Variants of a minibinder against bacterial large ribosomal subunit protein bL21

The starting design is a 65-residue helical minibinder that lies across strands and adjoining loops of bL21. All structures and binding outcomes here are computed, not measured.

Target sequence: MFAVFESGGKQHRVAEGEVVRLERLDGAPGDTIVFDRVLMIAEGDDVAIGEPLVEGGQVTGEVVGQGRGKKIRVIKFKRRKNYLRKKGHRQAFTDVRITAINR

Starting binder sequence: NEEEEDDAEAGASGSPATRIRRLRRAMRRIMQFFRENAEEYAKEPELVRKTKRAYRRHERRIAAQ

On binder helix 2, Leu23, Ile30 and Phe33 cover target residues including Ile49, Leu39, Met40 and Val4, while Arg19 and Arg29 pair with target Glu51 and Glu6. Binder Glu40, Tyr41 and Glu44 surround target Arg13. On helix 4, Leu47, Ala54 and His58 meet target Phe2, Val47 and Glu51. Mutations are all in the binder, and each mutant is built on and compared with the baseline, the best design so far.

1. If tyrosine goes in place of Leu23 and asparagine in place of Leu47, the baseline is predicted to remain the better binder. The leucines rest on target Ile49, Glu51 and Phe2, and the mutant cannot be placed reliably. Disturbed nonpolar packing is a plausible cause, but the two mutations cannot be separated.

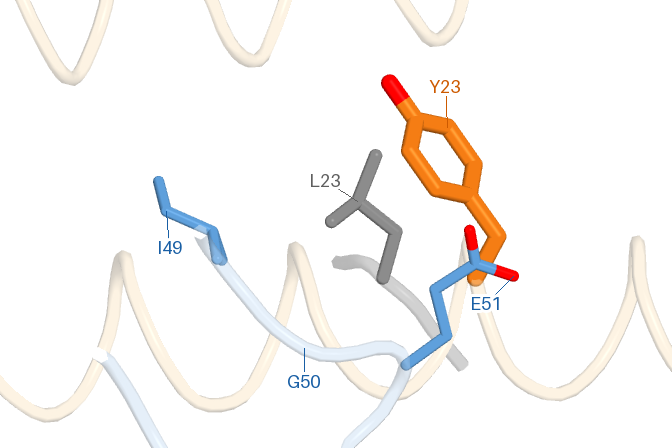
Tyrosine in place of Leu23, overlaid on the baseline pose near target Ile49 and Glu51, with the old side chain gray, the new one orange and target residues blue. Only one of the repeated predictions is pictured each time, with dashes for its possible hydrogen bonds; only those that persist from model to model count as bonds in the text.

2. With leucine in place of Ala54, the binder is predicted to hold the target less firmly. The alanine methyl on helix 4 sits against target Val47. The mutant's position is uncertain, so crowding by the larger side chain is only an inference.

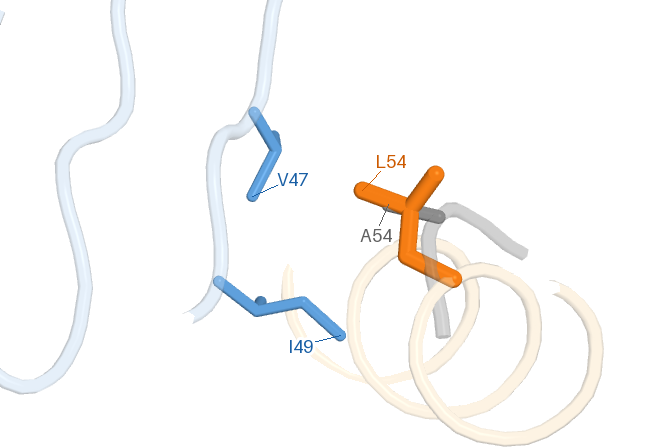
Leucine in place of Ala54, with target Val47 and Ile49.

3. Lysine in place of Glu40, with histidine in place of Ile62, seems to hurt predicted binding. Glu40 on helix 3 forms a salt bridge with target Arg13, whereas Ile62 only grazes target Glu51. No dependable complex emerges. Repulsion between lysine and arginine may contribute, though neither mutation is tested alone.

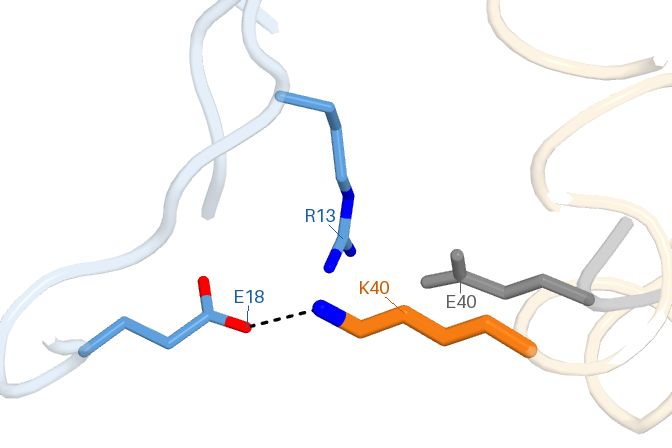
Lysine in place of Glu40, with target Arg13 and Glu18.

4. If lysine goes in place of His58, the baseline is predicted to be outperformed. The histidine hydrogen-bonds to target Glu51. Lysine forms a salt bridge with it, lies against target Ile49 and hydrogen-bonds to the Ile49 backbone. A flexible, positive side chain appears to suit this pairing of carboxylate and backbone. Lys58 is carried forward.

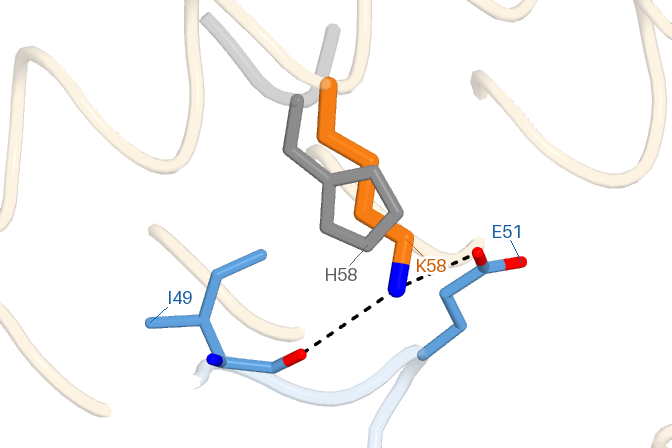
Lysine in place of His58, with target Ile49 and Glu51.

5. With lysine in place of Arg29 and phenylalanine in place of Leu47, the binder is expected to hold the target far more firmly. Lys29 keeps the salt bridge to target Glu6 and adds packing against it. Leu47 reaches only target Phe2, but Phe47 also meets target Arg13 and Met40, suggesting that the ring fills this site better. Both mutations enter the baseline, with the credit unresolved by this pair.

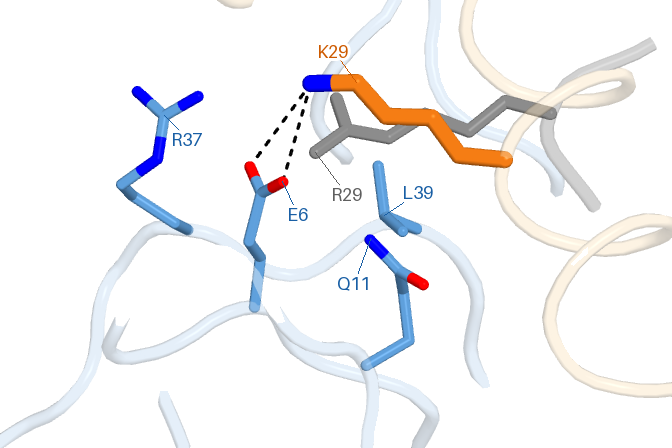
Lysine in place of Arg29, with target Glu6, Gln11, Arg37 and Leu39.

6. Glutamate in place of Lys58 seems to hurt predicted binding severely. The lysine engages target Glu51 and the Ile49 backbone, and the mutant has no trustworthy placement. Glutamate would probably repel Glu51 and could not donate the backbone hydrogen bond.

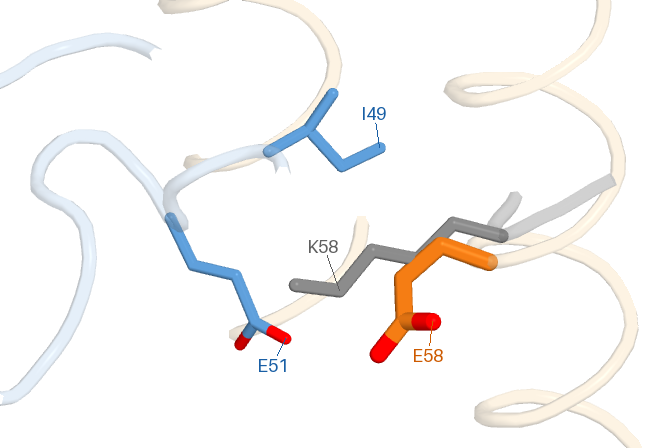
Glutamate in place of Lys58, with target Ile49 and Glu51.

7. If tyrosine goes in place of Ala8 and tryptophan in place of Arg22, the baseline is predicted to be much the better binder. Loop residue Ala8 only brushes target Pro52, while Arg22 on helix 2 lies against target Glu51 and Pro52. The mutant's contacts are uncertain; added bulk or lost positive charge could be responsible.

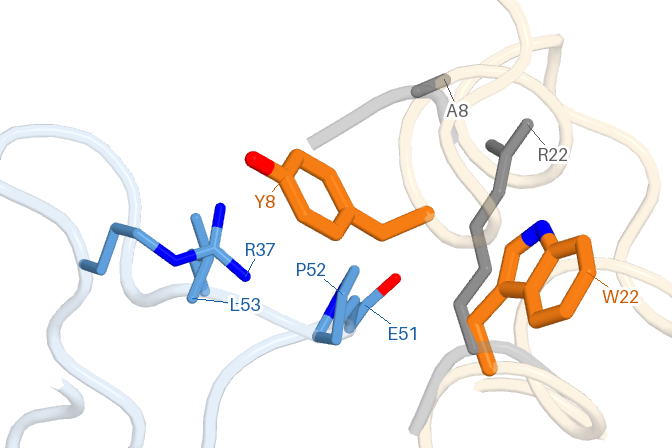
Tyrosine in place of Ala8 and tryptophan in place of Arg22, overlaid on the baseline pose near target Arg37, Glu51, Pro52 and Leu53.

8. With alanine in place of Arg22 and leucine in place of Lys58, the modelled hold on the target is far weaker. Both original residues contact target Glu51, and no reliable arrangement is found without them. Removing two positive charges beside this acidic residue is a likely cost.

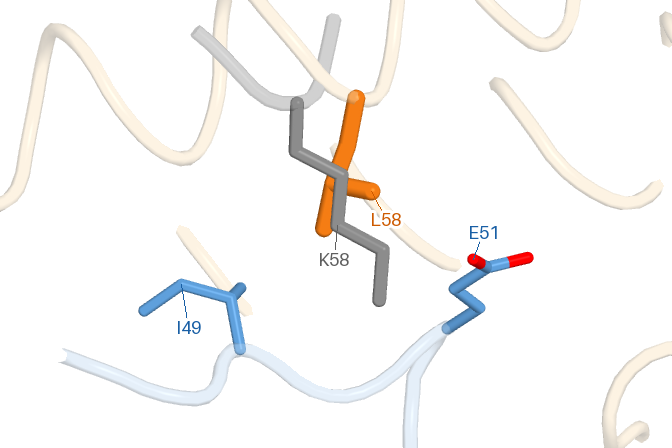
Leucine in place of Lys58, with target Ile49 and Glu51.

9. Arginine in place of Lys29, with phenylalanine in place of Tyr41, appears to hurt computed binding greatly. Arg29 here loses the salt bridge and merely skims target Glu6 and Gln11. Phe41 still leans on target Arg13 but lacks the hydroxyl that hydrogen-bonds to it. Either polar loss may matter, as may the loss of binder Arg22's packing against target Glu51 and Pro52.

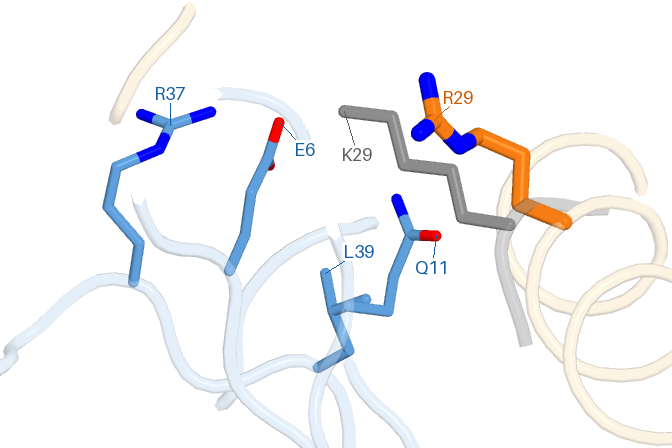
Arginine in place of Lys29, with target Glu6, Gln11, Arg37 and Leu39.

10. If asparagine goes in place of Leu23, the baseline is expected to remain the better binder by far. The leucine contacts target Ile49 and Glu51, and the mutant cannot be positioned with confidence. A short polar amide is presumably a poor partner for isoleucine.

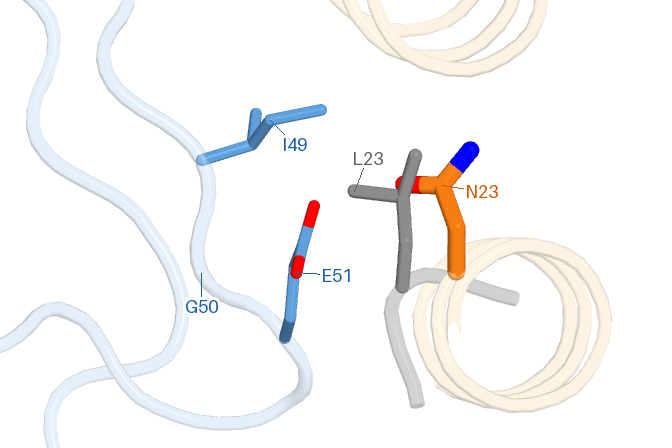
Asparagine in place of Leu23, with target Ile49, Gly50 and Glu51.

11. With threonine in place of Lys29, the binder is predicted to hold the target far less firmly. Threonine touches target Gln11 but gives up the Glu6 salt bridge and Leu39 packing, probably because it is too short. Binder Arg22 and Leu23 also lose contacts, and new packing elsewhere does not appear to compensate.

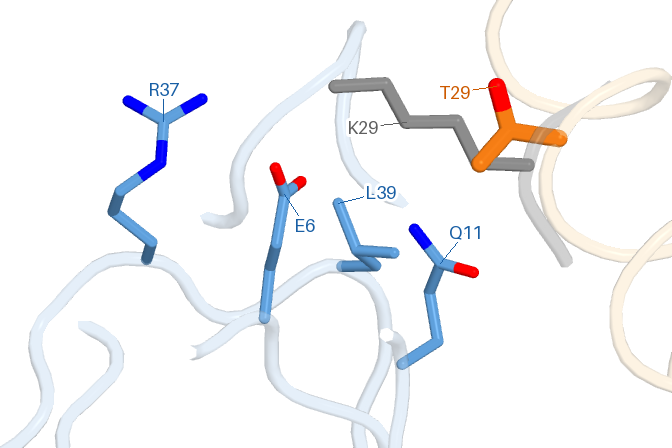
Threonine in place of Lys29, with target Glu6, Gln11, Arg37 and Leu39.

12. Leucine in place of Phe33 seems to help predicted binding. On helix 2, it keeps the ring's contacts with target Gln11, His12 and Arg13 and adds target Val4, while binder Glu40 gains a salt bridge to Arg13. The smaller, branched side chain may seat more easily on these strands. Leu33 joins the baseline.

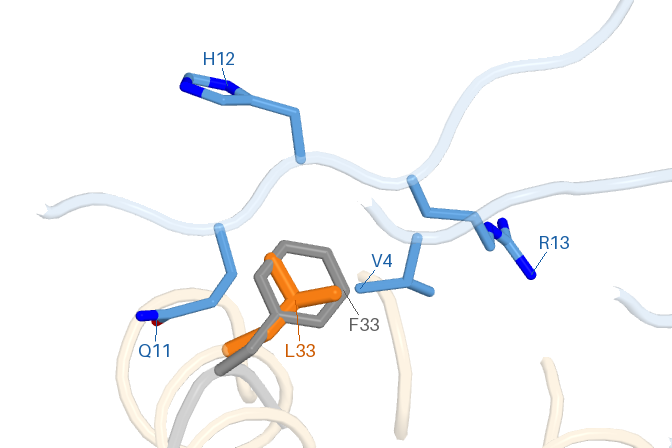
Leucine in place of Phe33, with target Val4, Gln11, His12 and Arg13.

13. If isoleucine goes in place of Ala8 and tryptophan in place of Glu9, the baseline is predicted to stay ahead. The original loop residues hardly engage the target. Ile8 now meets target Leu53, Trp9 only grazes target Asp36, and binder Lys50 loses its hydrogen bond to the target Gly44 backbone. The added bulk appears to offer little in return.

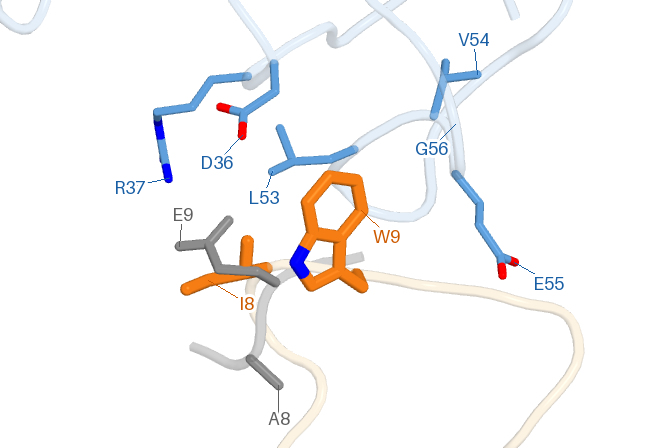
Isoleucine in place of Ala8 and tryptophan in place of Glu9, with target Asp36, Arg37 and Leu53 through Gly56.

14. With leucine in place of Phe47, the computed hold on the target is much weaker. Leucine retains target Phe2 but loses Arg13 and Met40. This reversal isolates one mutation from mutant 5 and supports the inference that the ring's broader reach matters.

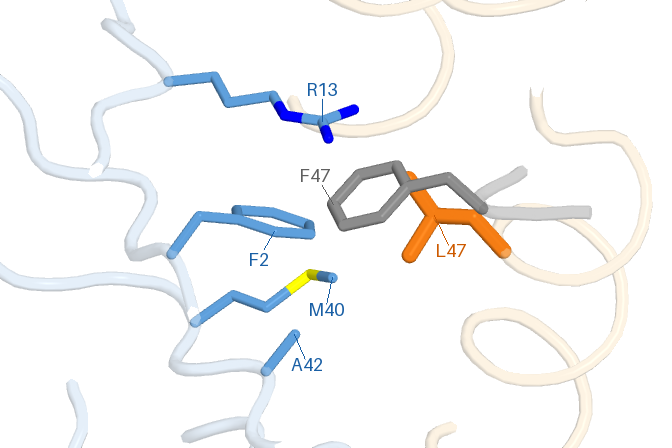
Leucine in place of Phe47, with target Phe2, Arg13, Met40 and Ala42.

15. Glycine in place of Leu23, with aspartate in place of Glu44, seems to hurt modelled binding severely. Gly23 loses the packing against target Ile49 and may loosen helix 2, whereas loop residue Asp44 keeps the salt bridge to target Arg13. The contacts point toward position 23 without isolating it.

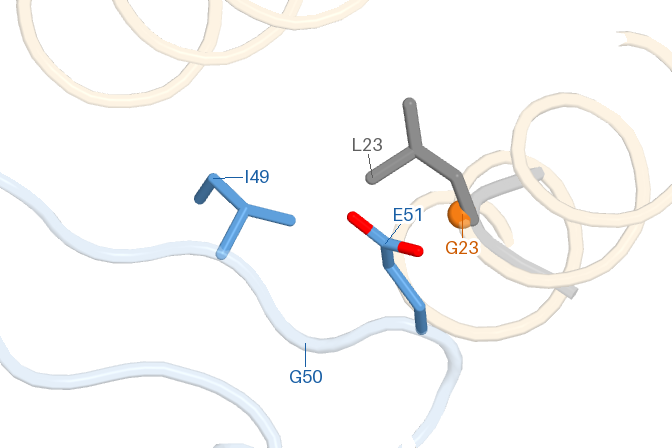
Glycine in place of Leu23, with target Ile49, Gly50 and Glu51.

16. If arginine goes in place of Lys29 and valine in place of Tyr55, the baseline is expected to remain the better binder. Arg29 keeps target Gln11 and Leu39 but loses the Glu6 salt bridge, while staying near positively charged target Arg37. Val55 rests on target Ile49, which the tyrosine scarcely reaches. The lost charge pair may outweigh that gain.

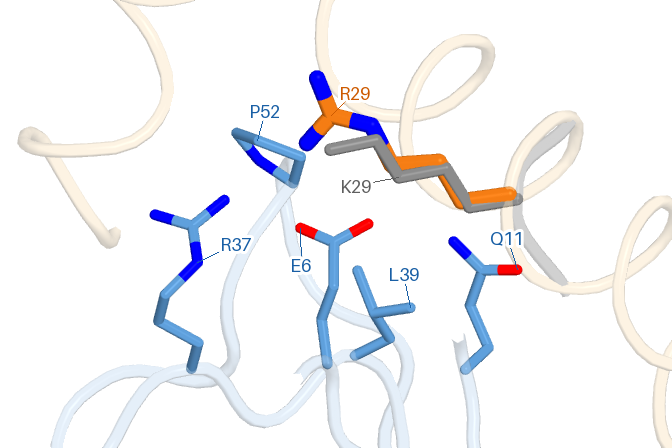
Arginine in place of Lys29, with target Glu6, Gln11, Arg37, Leu39 and Pro52.

The best design overall is mutant 12, carrying Lys29, Leu33, Phe47 and Lys58. Its interface is modelled with confidence, and it is predicted to bind far better than the starting design.

Final binder sequence: NEEEEDDAEAGASGSPATRIRRLRRAMRKIMQLFRENAEEYAKEPEFVRKTKRAYRRKERRIAAQ

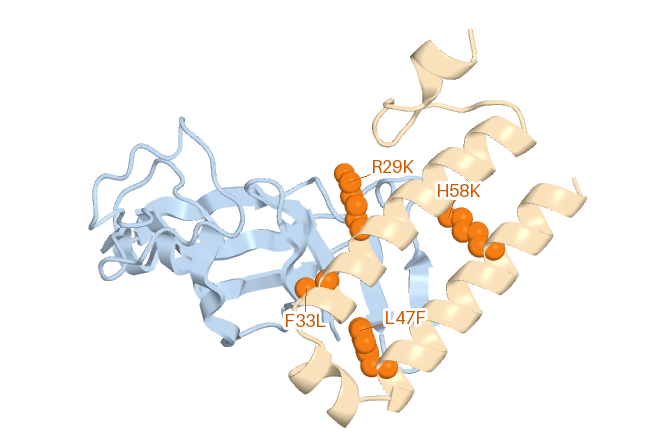
The final complex, with the target pale blue, the binder pale orange and side chains that differ from the start as orange spheres.

The predictions favor a nonpolar center with closely fitted side chains: Leu23 against target Ile49, Leu33 against target Val4 and Gln11 through Arg13, aromatic Phe47 across target Phe2, Arg13 and Met40, and small Ala54 against target Val47. Around it they favor complementary charges, with Lys29 at target Glu6 and Lys58 at target Glu51. Binder Arg22 beside Glu51, and Glu40, Tyr41 and Glu44 around Arg13, complete the arrangement, although these are varied only in paired mutations. The predictions disfavor a polar residue at 23, a short one at 29, leucine at 47 or 54, and negative charge at 58. Less certainly, they also disfavor arginine at 29 and bulky residues at loop positions 8 and 9.